# Antibody mutations against the ATP synthase epsilon chain

The target, ATP synthase epsilon chain: MSALKVELVAADRKVWEGEAASVSARSIDGELGILPGHTPLLGVLVTGDVRIHTGGGTETVTIDSGFLSVDHDRVVIVADNVDAASLTSAQTA

The starting antibody Fv, numbered sequentially along each chain: VH: EVQLVQSGAEVKKPGESLKISCKGSGYTFTSYLIAWVRQMPGKGLEWMGMIYPGSSDIRYSPSFQGQVTISADKSITTAYLQWSSLKASDTAMYYCARQDRAYGLAADYWGQGTLVTVSS VL: DIVMTQTPLSSPVTLGQPASISCRSSQSGLSELWLKLFSWLQQRPGQPPRLLIYKGSDRFSGVPDRFSGSGAGTDFTLKISRVEAEDVGVYYCMQIGPRSSTFGGGTKVEIK

Predicted starting complex, target first:
């Protein structure tokens, strides 16, 4: 059973963290989808939705611009502006 | 083999327009970001903005937003920096640099610089 | 915006002795991604800048091993273990941010 370890960081604070089955986002090269076992990648993100698919459903976050790093099933997303109001798991820390 | 070759030095008067160029060779031009960097006489480096020629995504430093225009022509692998109306304070050396995702977007190759002098 | 505070402004050094240059980012170091988006550059007199260190600590191709980089949180350091005459120049840190990127103010290394 493989899972991604995901962190979403904005404005010098961790906005969301948890496990996910997949993460999708919009990059300068088009739609980017990350599954467990993905090779190392640094993605340059554009304005759009980041979708984090968890066992409890899909967390959706809109960002302005940012980066996505994946390495050994760890996914770190850094964004300039994040609308965190729709995130559920960030509130249970 | 990666090279960034910039257009030659410019001497201009305030109010004139100018477009300087940066031609990339030895790599896939549309797969890397190109940044423009200003260095005023005796001063440090200032990141002005960048373009990703593959998608024409352009980003500006807040200090340069609305002051210059960044563009590229991928058919001739060339990036541009453009002023519609030069000021004496635009006198500086201007560099282009390639930012490489494999190196954490570090500026791995630099052009030779274009000296722009703006004086009456 | 990210602010990069670089110290010292000038570092006069005797040939063969070490030099140490510091850079502090206003951006939080909550994620290792920020370290991966950090680099050091050298500008020799009359030349364009060149890359020395990327991802905080990795030496770029052709860079001598007397150059080393490290970082933790918001604090980053470039060390030159034994300064040589060719190391004279100005050194800049650079942080890549989501909207824009920022250079430090520079550190001049010179032989005394």

All structures and binding changes here come from a model's predictions, not from measurement.

## Leucine in place of heavy Ser55, glycine in place of heavy Arg101

How do these mutations in CDR-H2 and CDR-H3 fare? They are predicted to be harmful. Heavy Leu55 rests against target Ile28, which serine only grazed, but glycine gives up arginine's salt bridge to target Asp29 and its packing on target Val44. The added hydrophobic contact seems too little to compensate.

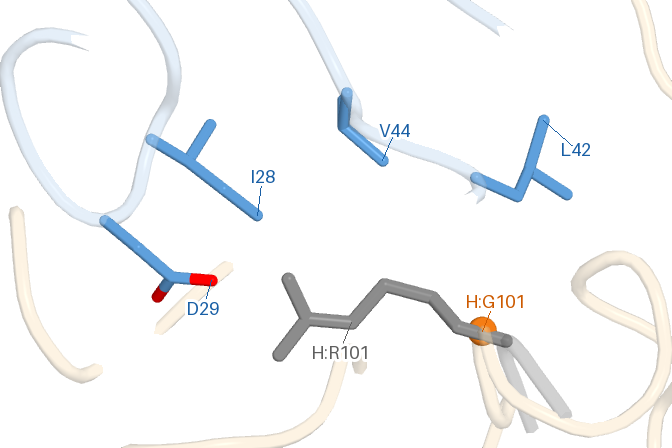
Glycine in place of heavy Arg101 near target Asp29 and Val44, with the old side chain gray, the new orange and the target blue. In every panel, a dashed line is a polar contact in that particular model; some don't hold up in repeat predictions, and the text doesn't count them.

## Lysine in place of heavy Arg59, arginine in place of heavy Gly104

What do these basic side chains do? The modelled interface deteriorates. Originally, heavy Arg59 hydrogen-bonds to the backbone of target Leu45, and heavy Gly104 brushes target Leu42. The variant cannot be placed reliably, so its contacts offer no explanation.

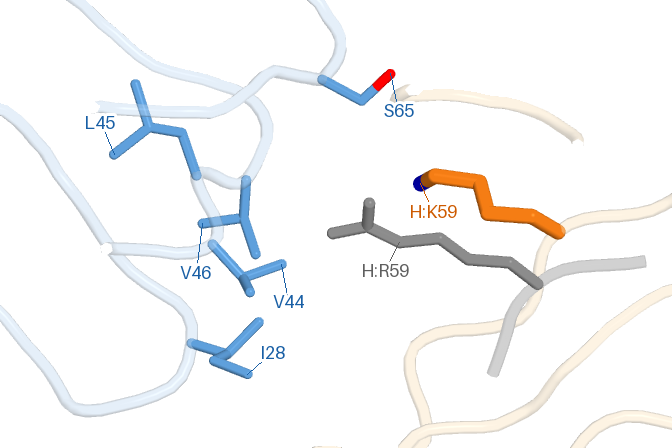
Lysine in place of heavy Arg59, near target Leu45 and Ser65.

## Leucine in place of heavy Tyr52, glycine in place of heavy Arg101, alanine in place of light Ile96

What if these three side chains shrink? The variant is a far poorer predicted binder, with an uncertain pose. The original heavy residues both bond to target Asp29, while light Ile96 leans on target Phe67. Removing polar and hydrophobic support together probably accounts for the drop.

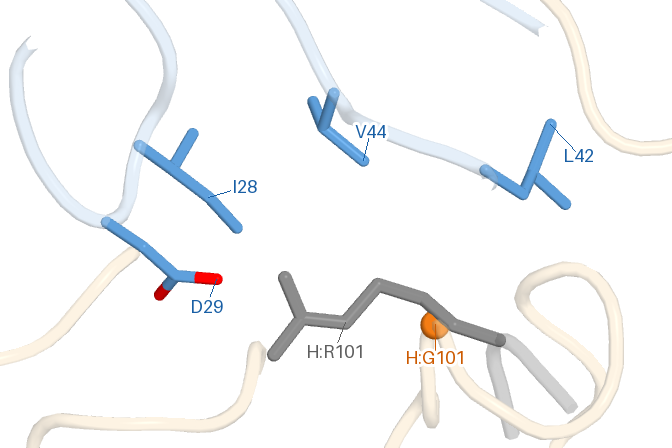
Glycine in place of heavy Arg101, near target Asp29, Leu42 and Val44.

## Valine in place of heavy Arg59, isoleucine in place of light Ser31, histidine in place of light Arg99

How does this variant compare with the start? It is predicted to weaken binding. Heavy Val59 loses the hydrogen bond to target Leu45, and light Ile31 finds no lasting partner. Light His99 hydrogen-bonds to target Asp80, but this mostly neutral side chain lacks arginine's salt bridges to target Asp64 and Asp80, a likely cost.

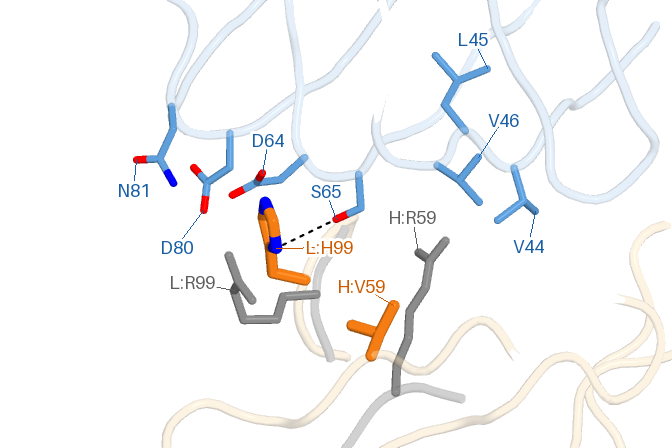
Histidine in place of light Arg99 and valine in place of heavy Arg59, near target Leu45, Asp64 and Asp80.

## Phenylalanine in place of heavy Leu33, asparagine in place of heavy Ala102, valine in place of light Leu30

What comes of mutating these three loops? The modelled interface improves, and this variant becomes the current lead. None of the old residues holds a stable contact, and among the new ones only heavy Phe33 does, against target Ile28 and Val44. Its larger ring plausibly covers hydrophobic surface that leucine misses, though the other mutations may contribute indirectly.

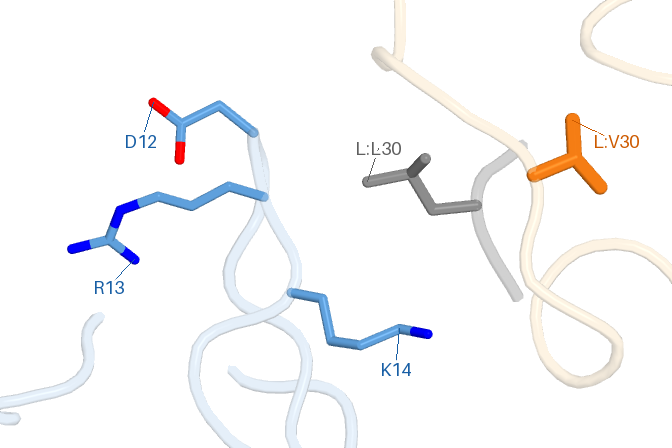
Valine in place of light Leu30, near target Asp12, Arg13 and Lys14.

## Threonine in place of heavy Ser55, aspartate in place of light Ser31, threonine in place of light Leu33

How does the current lead take these polar residues? Predicted binding falls sharply, and no reliable pose emerges. In the lead, light Leu33 lies against target Ser69, Val76 and Val78, and light Ser31 grazes the same Val76. A shorter side chain and a nearby charge may suit these valines poorly.

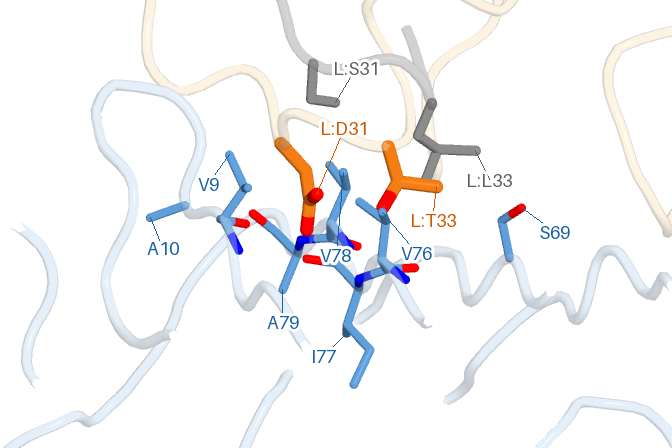
Threonine in place of light Leu33 and aspartate in place of light Ser31, overlaid on the earlier pose near target Val76 and Val78.

## Lysine in place of heavy Arg101, isoleucine in place of light Leu33

Do two conservative mutations matter? They are predicted to be helpful, and both join the current lead. Heavy Lys101 preserves the salt bridge to target Asp29 and the contact with target Val44, which heavy Leu105 now also meets. Light Ile33 keeps leucine's partners and adds target Phe67, suggesting that its branching fits these strands more closely.

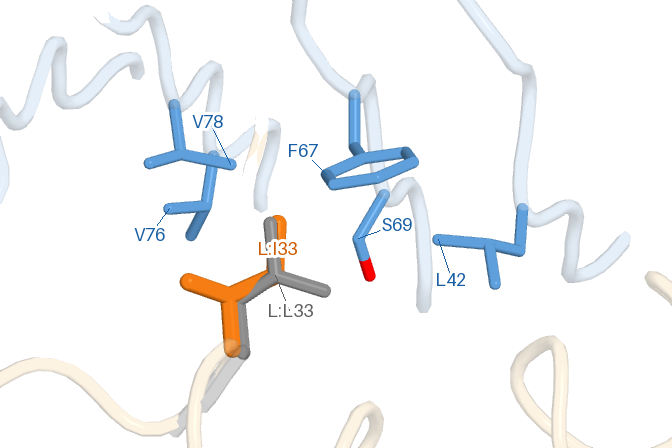
Isoleucine in place of light Leu33, near target Phe67, Ser69, Val76 and Val78.

## Glycine in place of light Ser28, serine in place of light Gly29, proline in place of light Leu37

What follows from this reworking of CDR-L1? The modelled interface deteriorates badly. Light Gly28 loses serine's hydrogen bond to the backbone of target Asp12, light Pro37 abandons target Leu42 and Phe67, and light Ser29 holds no contact. The antibody also shifts on the target, perhaps because proline and glycine reshape the loop.

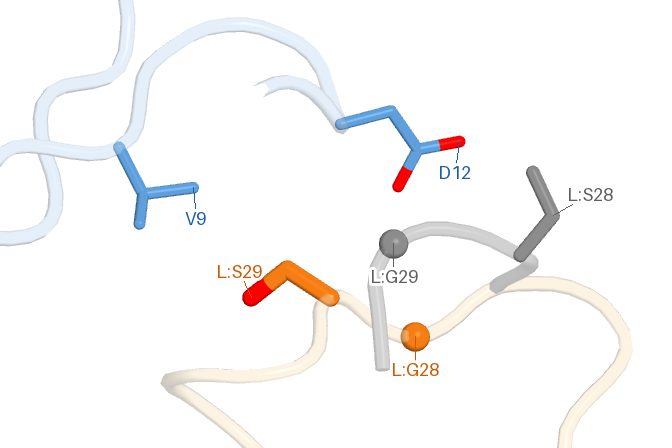
Glycine in place of light Ser28 and serine in place of light Gly29 near target Val9 and Asp12, with the old binder overlaid on the new pose.

## Tyrosine in place of heavy Asp57, lysine in place of heavy Arg59, serine in place of light Gly29

How do two earlier mutations behave alongside a new tyrosine? The variant is a better predicted binder and becomes the current lead. Heavy Tyr57 spans target Ile28 and Val46, where aspartate reached only the first. Heavy Lys59 hydrogen-bonds to target Ser65 instead of Leu45. Where glycine made only glancing contact, light Ser29 bonds to the backbone of target Ala10 and Ala11 and rests against target Arg13.

Both the lysine and the serine appeared in poorer variants, so a combination's outcome is no verdict on each member.

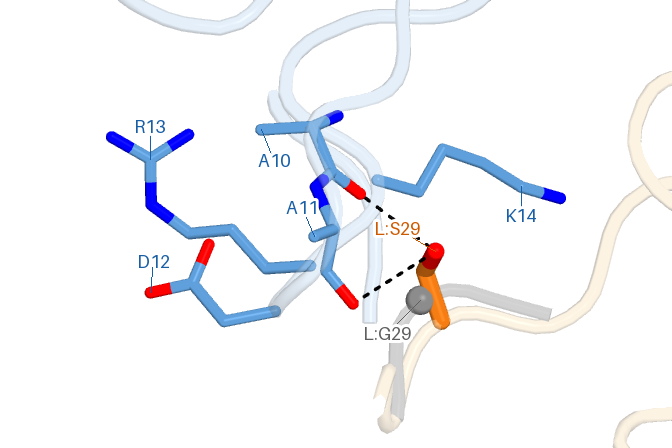
Serine in place of light Gly29, near target Ala10, Ala11 and Arg13.

## Threonine in place of heavy Ser55, glutamine in place of heavy Gly104, phenylalanine in place of light Trp34

Where does this combination take the design? It is predicted to be very harmful. Heavy Thr55 still only skims target Ile28, and heavy Gln104 settles against target Leu42. Light Phe34 keeps target Val78 but loses Ala11, while light Gln27 and Ser28 lose contacts with that same target loop. Tryptophan's larger ring may support this network, although the mutation is not tested alone.

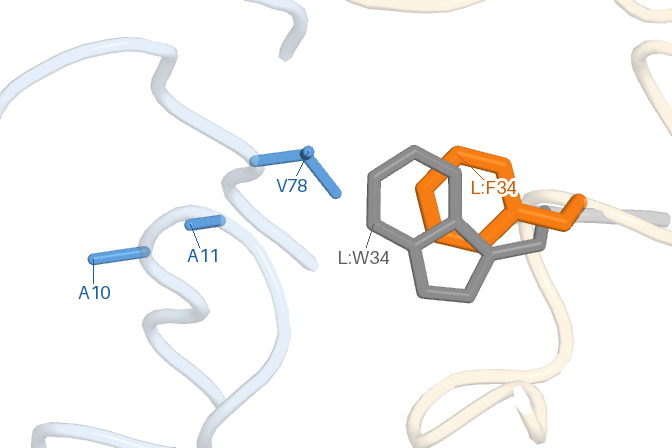
Phenylalanine in place of light Trp34, near target Ala11 and Val78.

## Serine in place of heavy Phe33, arginine in place of heavy Tyr57, isoleucine in place of light Gly97

What happens when two rings and a glycine are exchanged? Binding is predicted to weaken. Heavy Ser33 no longer reaches target Ile28 and Val44, and heavy Tyr52 loses its hydrogen bond to target Asp29. These losses are the likeliest cause, since heavy Arg57 retains tyrosine's partners and light Ile97, like glycine, only brushes target Phe67.

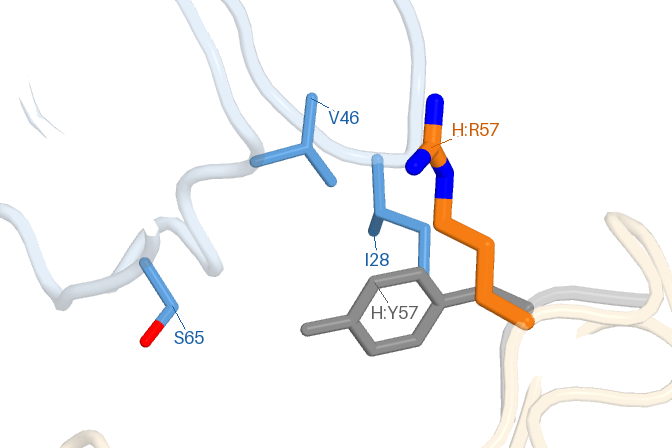
Arginine in place of heavy Tyr57, near target Ile28 and Val46.

## Phenylalanine in place of heavy Tyr52, serine in place of heavy Tyr57, threonine in place of light Arg99

What is the effect of trimming these side chains? The result is a poorer predicted binder. Heavy Phe52 stays on target Ile28 but has no hydroxyl to offer target Asp29. Heavy Ser57 lets go of target Ile28 and Val46, and light Thr99 cannot form the salt bridge to target Asp80. Any of these losses could contribute.

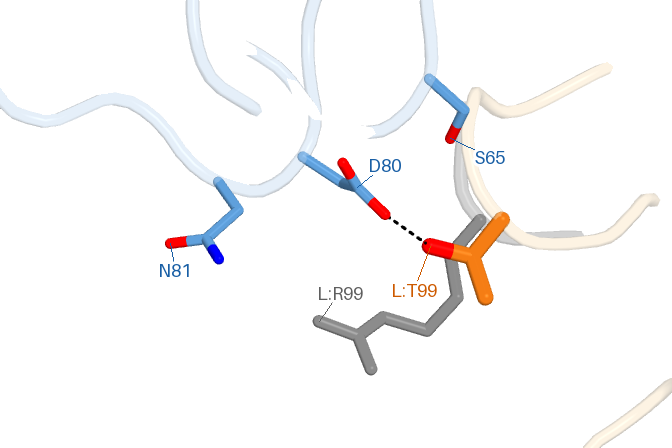
Threonine in place of light Arg99, near target Ser65 and Asp80.

## Histidine in place of heavy Lys59, glutamate in place of light Ser29, serine in place of light Lys36

How does a shift toward negative charge play out? The modelled interface deteriorates. Heavy His59 drops the hydrogen bond to target Ser65. Light Glu29 lies along target Val9, Arg13 and Lys14 but lacks serine's bonds to the target backbone. Light Ser36 gives up a hydrogen bond to target Ser69 and a salt bridge to target Asp71. The new packing apparently cannot replace these polar links.

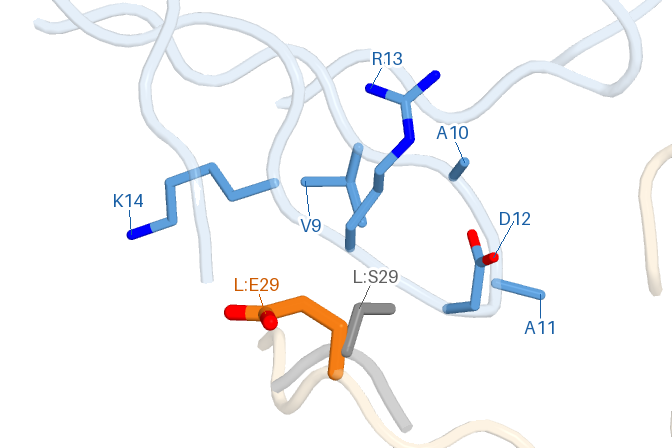
Glutamate in place of light Ser29, near target Val9, Arg13 and Lys14.

## Glycine in place of light Ser28, tyrosine in place of light Ser31, aspartate in place of light Gly97

What do these mutations in CDR-L1 and CDR-L3 bring? They are predicted to be harmful. Light Tyr31 keeps target Val9 and adds Glu7, while light Asp97 remains at the edge of target Phe67. However, light Gly28 loses the bonds to target Ala11 and Asp12, and light Ser29 loses some of its own. Glycine's flexibility may loosen this stretch.

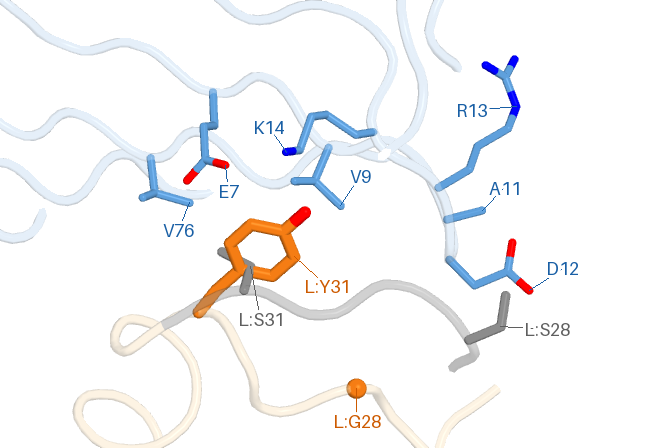
Tyrosine in place of light Ser31 and glycine in place of light Ser28, near target Glu7, Val9, Ala11 and Asp12.

## Methionine in place of light Gln27, tryptophan in place of light Ser29, serine in place of light Leu37

What if hydrophobic bulk moves along CDR-L1? Predicted binding weakens greatly. Light Met27 has less contact with target Ala11 than glutamine did, and light Trp29 trades hydrogen bonds for packing against target Val9, Asp12 and Arg13. Light Ser37 leaves target Leu42 and Phe67. Both variants lacking light Leu37 fare very poorly, which suggests that it matters, though neither isolates it.

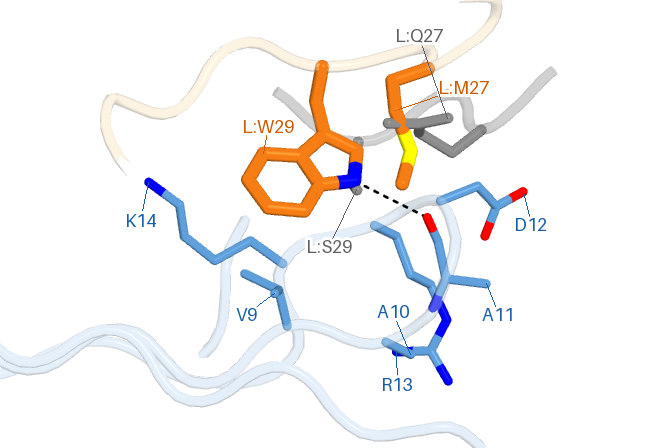
Tryptophan in place of light Ser29 and methionine in place of light Gln27, near target Val9, Ala11, Asp12 and Arg13.

## Phenylalanine in place of light Gln27, tyrosine in place of light Ser28 and of light Ile33

How does CDR-L1 respond to three added rings? The variant is a poorer predicted binder. Light Phe27 gains target Val78, and light Tyr28 sits against target Asp12 and Arg13. Yet light Tyr33 loses target Phe67 and Val78, and light Ser29 loses its bonds to target Ala10 and Ala11. The rings may be too bulky for the loop's close fit.

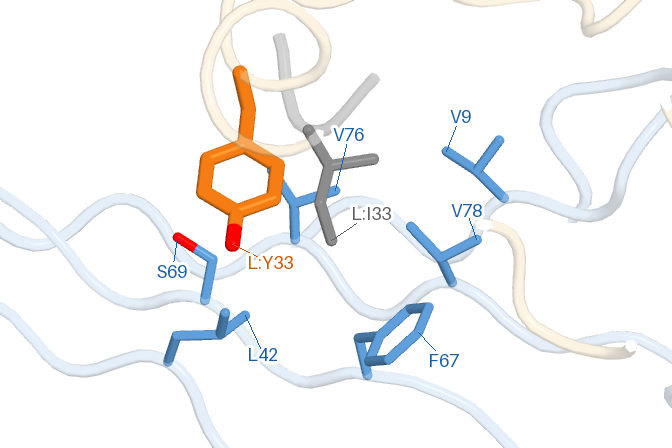
Tyrosine in place of light Ile33, near target Phe67, Ser69, Val76 and Val78.

## The final design and what the target favors

The best design overall is a far better predicted binder than the start, with a confidently modelled interface. It carries forward heavy Phe33, Tyr57, Lys59, Lys101 and Asn102, together with light Ser29, Val30 and Ile33.

Its sequence: VH: EVQLVQSGAEVKKPGESLKISCKGSGYTFTSYFIAWVRQMPGKGLEWMGMIYPGSSYIKYSPSFQGQVTISADKSITTAYLQWSSLKASDTAMYYCARQDKNYGLAADYWGQGTLVTVSS VL: DIVMTQTPLSSPVTLGQPASISCRSSQSSVSEIWLKLFSWLQQRPGQPPRLLIYKGSDRFSGVPDRFSGSGAGTDFTLKISRVEAEDVGVYYCMQIGPRSSTFGGGTKVEIK

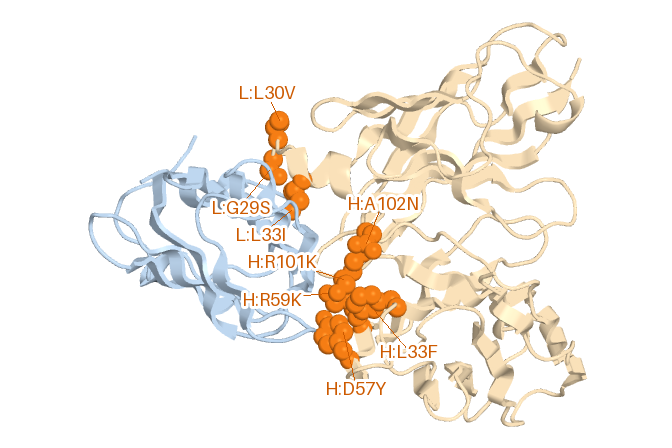
The final complex, with the target pale blue, the binder pale orange and the mutated side chains as orange spheres.

The predictions favor hydrophobic cover over two neighboring patches. Aromatic heavy Phe33, Tyr52 and Tyr57 cover target Ile28, Val44 and Val46. Aliphatic heavy Leu105 and light Ile33, Leu37 and Ile96 surround target Phe67, with light Trp34 spanning target Ala11 and Val78.

Around these patches, they favor positive charges facing the target's aspartates: heavy Lys101 for Asp29, light Lys36 for Asp71 and light Arg99 for Asp80. They also favor hydrogen bonds from heavy Tyr52 to target Asp29, from heavy Lys59 and the light Pro98 backbone to target Ser65, and from the small light Ser28 and Ser29 to the target backbone at Ala10 to Asp12.

Because the mutations come in groups, each position's role is an inference. On that basis, the predictions argue against removing the salt bridges, putting small polar residues on the hydrophobic patches, or trading the hydrogen bonds of CDR-L1 for bulk.